# Substitutions in a minibinder against a Streptomyces DUF5753 protein

The target was a DUF5753 domain-containing protein from an unclassified Streptomyces, possibly just one domain of it: MAELEHKASYIRAIQMLIIPGVFQTESYARAIIRSGITDLPTNELNARVEHRTRRRDIFDRPRPTPFEAFIHEAALRMRYCDPETMRAQLAFLHEVSTWPSVTIRIIPFTRQITGSVHSTLYAGAEIPALDTVQLDSAFDAGFLDAEAQLARYRALLDSIESISLDTEESAQFIQHIAQEM

The starting design was a minibinder of 94 residues: MIKKDLGEGVKQTQLLEKDSLKVETTFPRGLTVSYFIKREGNEAYVALDIEVKGGDINLDYIREKFERIARLDARKYFGVEVKKVFFKLREIPN

Structure prediction before any mutation:
């Protein structure tokens, strides 16, 4: 089954605590997966890591999928792996921020967030009525298709956008944090 | 029969009966999605029909979305789960 981001015309995503899966390096992804499943056999771990890295295929097609990621500062600082692995992850995230189809905007700790915000993937179609929201894609992720739910998540994304750094500020922020490690 | 204007050229009709529901949604650019839910005992069956007039449409995405919607409607209107979805695609050249 293809991932929702492979099928969408555009993606807007919110990640509060981890780097978006499509932008994870292999070493970072291994650390994230192992933090959730301590007894995972090596071959299953490798398969999950490979699956995450293959999701980047959406950026290599003739029409790369527009992908806007709002990433909280917490995700850049959380200690899932050693500093060397984290620095490499942040360097890659900075590189990705220069890709034409990718927009990365950081939500700094200094900005007030209203309400409870969860990891969210908004998959846009060519017609808004065909949009879909995916929540927490770890296992059997939930999908929201109803117009009222879609409208709520569009409003949430606009609210998050309004408190996020712009793309240039975000790229500099990522580099700054990487240098601190 | 209920008719809804969902905006942006999207129109929907619903016909709810004792043991069945038919929903047809017409989108701009020649896309029509129809599903028919029939309750039989403690379960439901769905016929999902997609008609597309040419164009570059991701049919797997559309099919998966409307199968989810039909399962929700079966629960909402009849309190049952869908046992099987019968799928038909009709492509109409321009």
């Amino acid at each position: 089954m293809a991932e929702l981001e492979h099928k969408a015309s555009y993606i807007r995503a919110i990640q509060m605590l981890i780097i978006p899966g499509v932008f994870q390096t292999e070493s970072y992804a291994r650390a994230i997966i192992r933090s959730g499943i301590t007894d995972l056999p090596t071959n299953e771990l490798n398969a999950r890591v490979e699956h995450r890295t293959r999701r980047r295929d959406i950026f290599d097609r003739p029409r790369p999928t527009p992908f806007e990621a709002f990433i909280h500062e917490a995700a850049l600082r959380m200690r899932y792996c050693d500093p060397e692995t984290m620095r490499a992850q942040l360097a890659f995230l900075h590189e990705v921020s220069t890709w034409p189809s990718v927009t990365i905007r950081i939500i700094p700790f200094t900005r007030q967030i209203t309400g409870s915000v969860h990891s969210t993937l908004y998959a846009g179609a060519e017609i808004p009525a065909l949009d879909t929201v995916q929540l927490d894609s770890a296992f059997d992720a939930g999908f929201l298709d109803a117009e009222a739910q879609l409208a709520r998540y569009r409003a949430l994304l606009d609210s998050i956008e309004s408190i996020s750094l712009d793309t240039e500020e975000s790229a500099q922020f990522i580099q700054h944090i990487a240098q601190e490690m | 029969m209920i008719k809804k204007d969902l905006g942006e050229g999207v129109k929907q009709t619903q016909l709810l009966e004792k043991d069945s529901l038919k929903v047809e949604t017409t989108f701009p650019r020649g896309l029509t999605v129809s599903y028919f839910i029939k309750r039989e005992g403690n379960e439901a069956y769905v016929a999902l029909d997609i008609e597309v007039k040419g164009g570059d449409i991701n049919l797997d995405y559309i099919r998966e979305k409307f199968e989810r919607i039909a399962r929700l409607d079966a629960r909402k209107y009849f309190g049952v789960e869908v046992k099987k979805v019968f799928f038909k695609l009709r492509e109409i050249p321009n």

The site on the target included a stretch running from a loop (Glu126, Ile127) into a helix (Pro128, Ala129, Leu130), largely nonpolar apart from the glutamate. Nearby, the target presented Lys7 on a helix, Thr132 and Phe143 on strands, and Asp131 and Asp145 in loops. The binder met this surface with its first helix and parts of its strands and loops. All structures and binding effects here were predicted by computation, and none was measured. Each step was made on the best design up to that point, the working design, and compared with it.

1. Binder Arg29, a loop residue that formed a salt bridge with target Glu126, was changed to Phe. The variant ranked about level with the start and was not kept. The ring lay against target Ile127, so a nonpolar contact may have made up for the lost charge pair.

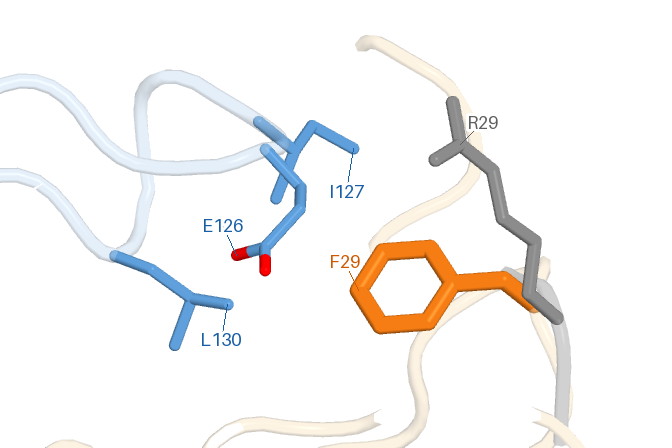
Arg29 to Phe, with the old side chain in gray, the new one in orange and target Glu126, Ile127 and Leu130 in blue. Each close-up shows one of several predicted models, with close polar atoms joined by dashes; the discussion ignores those that don't recur across predictions.

2. In the binder's first helix, Lys65 was changed to Phe. The lysine had rested on target Leu130, hydrogen bonded to the backbone of target Asp131 and paired with target Asp145. Predicted affinity was far lower, and the complex could not be modelled with confidence. A phenyl ring offers neither charge nor a hydrogen bond donor, which probably made it a poor substitute.

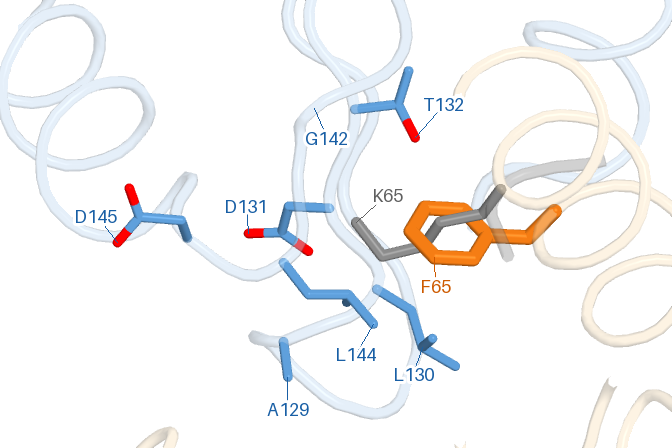
Lys65 to Phe, with target residues including Leu130, Asp131 and Asp145.

3. Two binder substitutions came together, Asp56 to Lys in a loop and Ile62 to Val in the first helix. The aspartate had no consistent target contact, while the isoleucine touched target Leu130. The calculation favored the pair, and both entered the working design. Val62 stayed on target Leu130 and Lys56 grazed target Glu126. Binder Asp60 also reached target Lys7, and binder Tyr61 gained a hydrogen bond to the backbone of target Ala123. Reversing a negative charge near a glutamate may have helped, but neither substitution was tested alone.

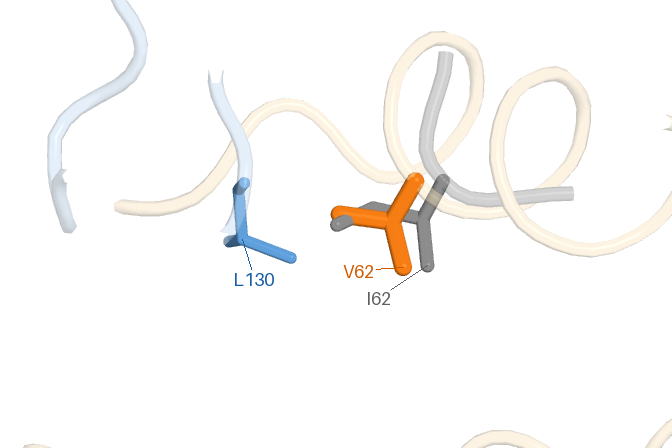
Ile62 to Val beside target Leu130.

4. Binder Tyr61, in the same helix, was changed to Ala. It had lain against target Leu4, Lys7, Ala125 and Leu130, with hydrogen bonds to target Thr132 and to the target backbone at Ala123, Leu130 and Thr132. This variant ranked higher and became the working design. Ala61 touched only target Lys7. The backbone of binder Asn58 gained a hydrogen bond to target Glu126, which lost its salt bridge to binder Arg29. The contacts do not readily explain the gain, though the bulky ring may have kept the rest of the binder from settling.

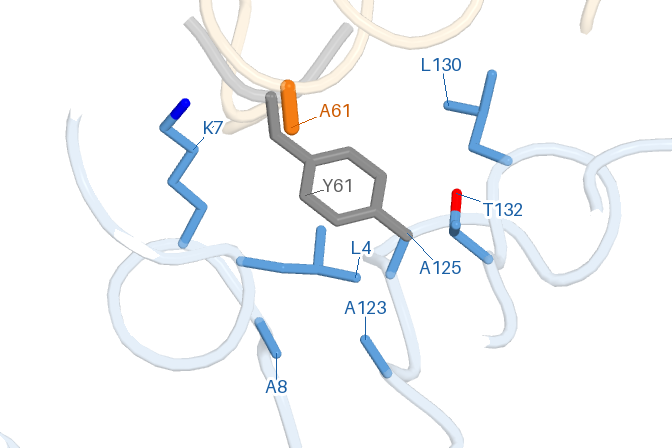
Tyr61 to Ala among target residues including Leu4, Lys7, Leu130 and Thr132.

5. Binder Glu64, the helical salt bridge partner of target Lys7, was changed to Tyr. The substitution was disfavored by the calculation and dropped. The tyrosine still leaned on that lysine, and binder Lys65 gained a hydrogen bond to the backbone of target Ala129, but these apparently did not replace the charge attraction.

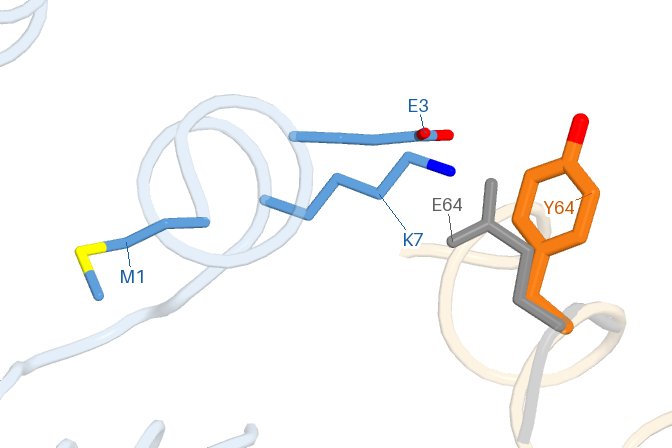
Glu64 to Tyr with target Met1, Glu3 and Lys7.

6. This step combined Arg29 to Gly with Lys56 to Arg in the binder's loops. Arg29 had touched target Ile127 and hydrogen bonded to the backbone of target Glu126, a residue that Lys56 only brushed. The pair ranked lower and was set aside. Gly29 made no lasting contact, and Arg56 came close to target Arg63. Lost contacts, a more flexible loop or repulsion between the arginines could each have contributed.

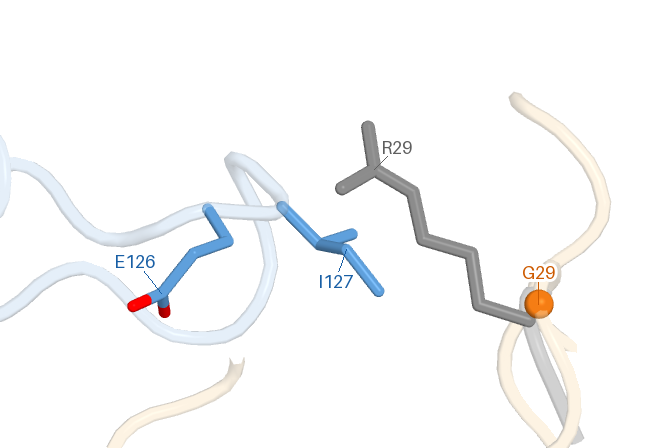
Arg29 to Gly near target Glu126 and Ile127.

7. Binder Lys65 was changed to Arg. In the working design it lay on target Leu130, bonded to the target backbone at Asp131 and Asp145, and formed a salt bridge with the latter. The calculation strongly disfavored arginine and found no reliable binding arrangement, so lysine stayed. With Phe also disfavored, the position seemed to need lysine's slim shape and compact charged tip, since positive charge alone was not enough.

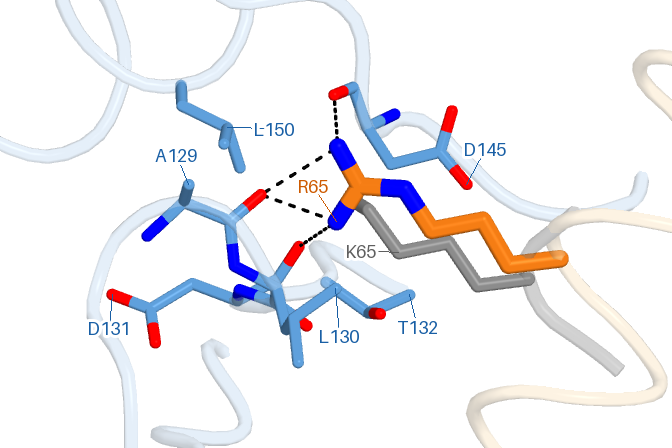
Lys65 to Arg, with target residues including Leu130, Asp131, Thr132 and Asp145.

8. Binder Ile57, a loop residue resting against target Glu126, was changed to Val. Predicted affinity was lower, and the working design was left as it was. Valine touched the same residue, so the contacts gave no clear reason; perhaps the shorter side chain covered less surface.

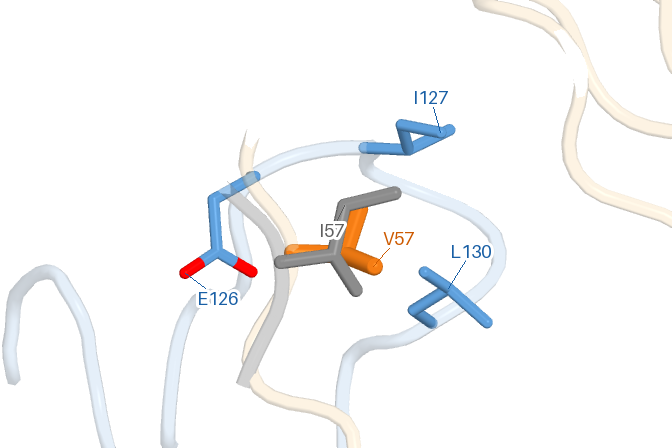
Ile57 to Val with target Glu126, Ile127 and Leu130.

9. Binder Ile69, which sat against target Asp145 from the first helix, was changed to Asn. The variant ranked far lower and was discarded. Asn69 only skimmed target Asp145 and Ala146, and the binder shifted. Its Leu6 now met target Glu147, Ala151 and Arg154, while its Phe27 and Leu31 left target Leu130 and its Asn58 no longer rested on target Lys7. Asparagine is polar and less suited to a helix, and may have failed to hold this one in place.

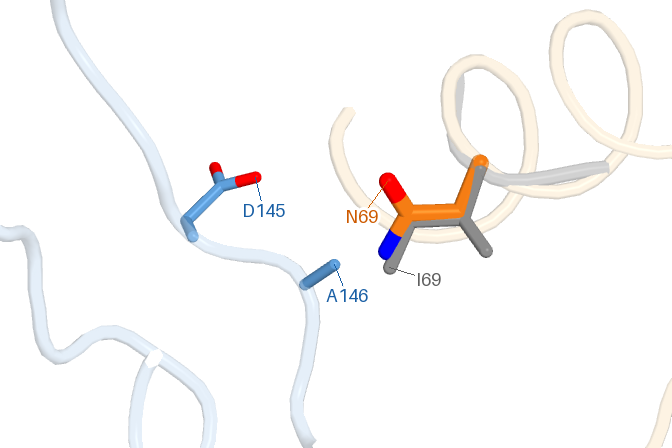
Ile69 to Asn near target Asp145 and Ala146, with the old binder laid onto the new pose.

10. Binder Ile57, still in contact with target Glu126, was changed to Phe. Predicted affinity was higher, and the substitution was carried forward. The ring kept that contact and extended to target Ile127 and Leu130. Together with the valine result, this suggested room over the nonpolar patch that a larger side chain could fill.

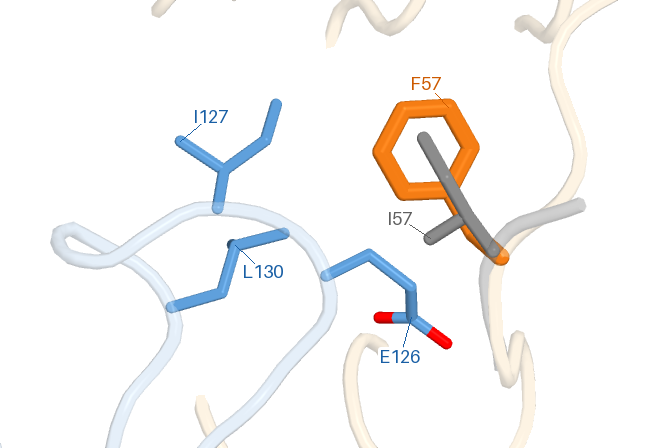
Ile57 to Phe with target Glu126, Ile127 and Leu130.

11. Lys3 to Phe, in the binder's first strand, was paired with Glu8 to Asp in a loop. Lys3 had no persistent target contact, and Glu8 just reached target Pro128. The ranking was essentially unchanged, and neither was retained. Neither new side chain engaged the target steadily, as might be expected of peripheral positions.

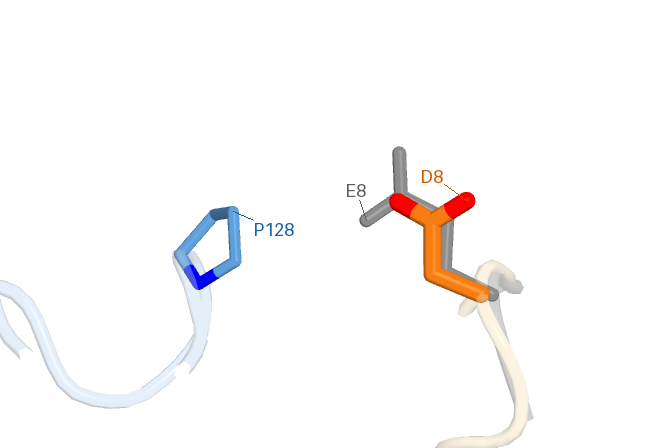
Glu8 to Asp near target Pro128.

12. Binder Pro28, which lay on target Ile127 from the third strand, was changed to Tyr. It ranked below the working design, so proline remained. Tyr28 also touched target Ile127, and binder Glu64 picked up target Met1. These contacts left the decline unexplained, although proline's rigidity may have helped shape the adjoining loop.

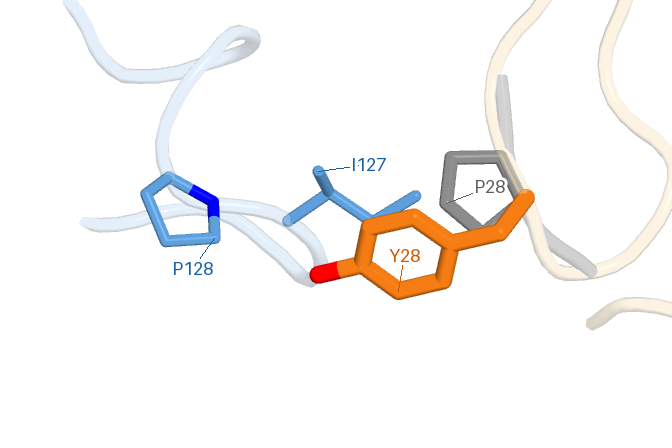
Pro28 to Tyr beside target Ile127 and Pro128.

13. Binder Asn58 was changed to Gln. This loop residue had touched target Lys7 and hydrogen bonded to its backbone, while its own backbone bonded to target Glu126. The calculation showed no real preference, and Asn stayed. Gln58 gave up target Lys7 but kept the bond to target Glu126 and lay against it, plausibly an even exchange.

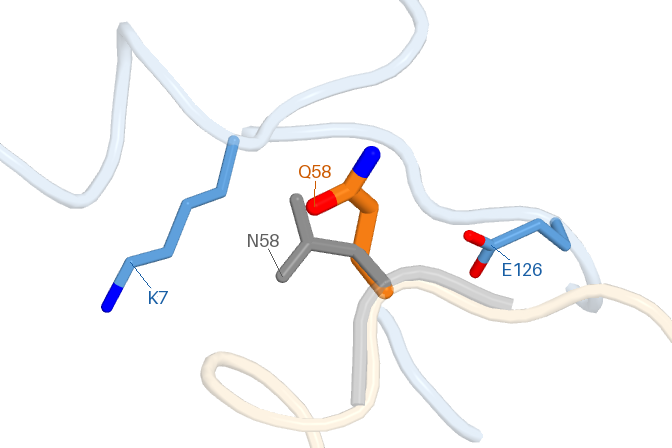
Asn58 to Gln with target Lys7 and Glu126.

14. In the same binder loop, Lys56 to Arg came with Asn58 to Glu. Lys56 had lightly touched target Glu126, and Asn58 had spanned target Lys7 and Glu126. Predicted affinity was about the same, and the pair was not adopted. Arg56 made the same glancing contact, while Glu58 touched target Lys7 and preserved the bond to target Glu126. That bond came from the binder's backbone, which may explain the tolerance for different side chains.

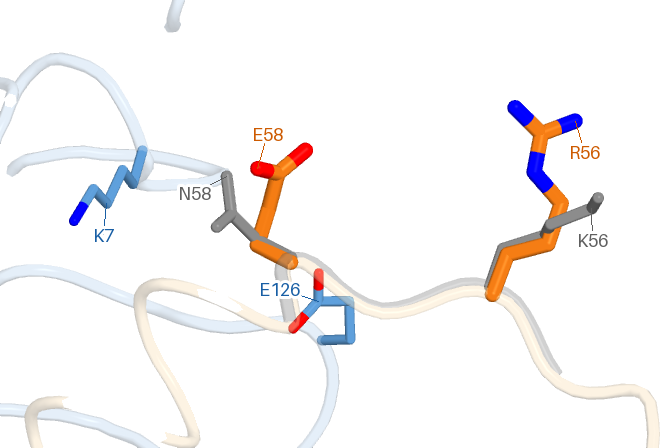
Asn58 to Glu and Lys56 to Arg with target Lys7 and Glu126.

15. Phe66 to Glu and Arg68 to Lys were made together in the binder's first helix. Phe66 had scarcely reached target Leu130; Arg68 had hydrogen bonded to target Thr132, lain on target Phe143 and paired with target Asp145. The variant ranked far lower and was dropped, with no dependable placement on the target. Glutamate may have disturbed the binder's own packing, or lysine may have lacked arginine's reach.

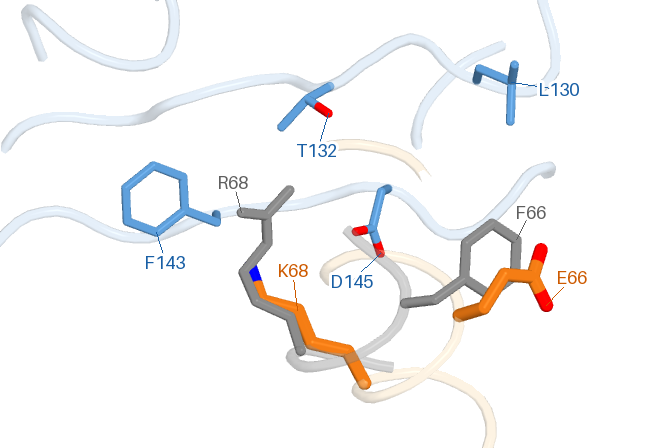
Phe66 to Glu and Arg68 to Lys with target Leu130, Thr132, Phe143 and Asp145.

16. Binder Arg29 to Met was combined with Arg68 to Lys. Arg29 had rested on target Glu126 and bonded to its backbone, and Arg68 had engaged target Thr132, Phe143 and Asp145. The pair was strongly disfavored by the calculation and not kept. Again no trustworthy complex emerged. Suspicion fell on Lys68, shared with the previous step and lacking arginine's flat, hydrogen bonding head, but it was never tested alone.

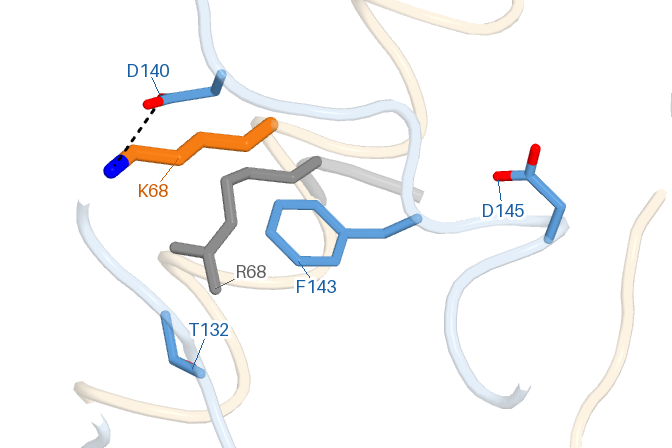
Arg68 to Lys with target Thr132, Asp140, Phe143 and Asp145.

The best design overall was the one from step 10, which ranked far higher than the start. It carried Asp56 to Lys, Ile57 to Phe, Tyr61 to Ala and Ile62 to Val: MIKKDLGEGVKQTQLLEKDSLKVETTFPRGLTVSYFIKREGNEAYVALDIEVKGGKFNLDAVREKFERIARLDARKYFGVEVKKVFFKLREIPN

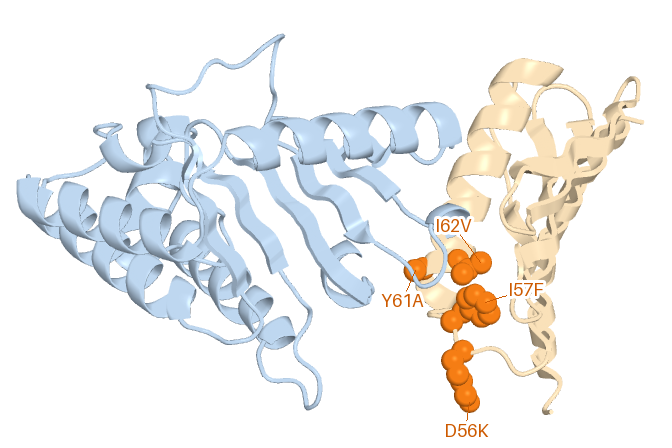
The final complex, with the target in pale blue, the binder in pale orange and side chains that differ from the start as orange spheres.

Against this target, the predictions favored nonpolar cover for target Ile127, Ala129 and Leu130, supplied by binder Phe27, Pro28, Leu31, Phe57 and Val62. The preferred size depended on the place: an aromatic ring at binder position 57, but Ala over Tyr at 61. Around that patch they favored matched charges, with binder Glu64 facing target Lys7, and binder Lys65 and probably Arg68 needed at target Asp145, alongside a nonpolar Ile69. Binder positions 3, 8 and 58 tolerated the substitutions tried.

In the binder, the predictions argued against Phe or even Arg at 65, Asn at 69, Tyr at 28 or 64, and a shorter side chain at 57. Gly29, Glu66 and Lys68 also looked worth avoiding, though the evidence against them came only from paired substitutions.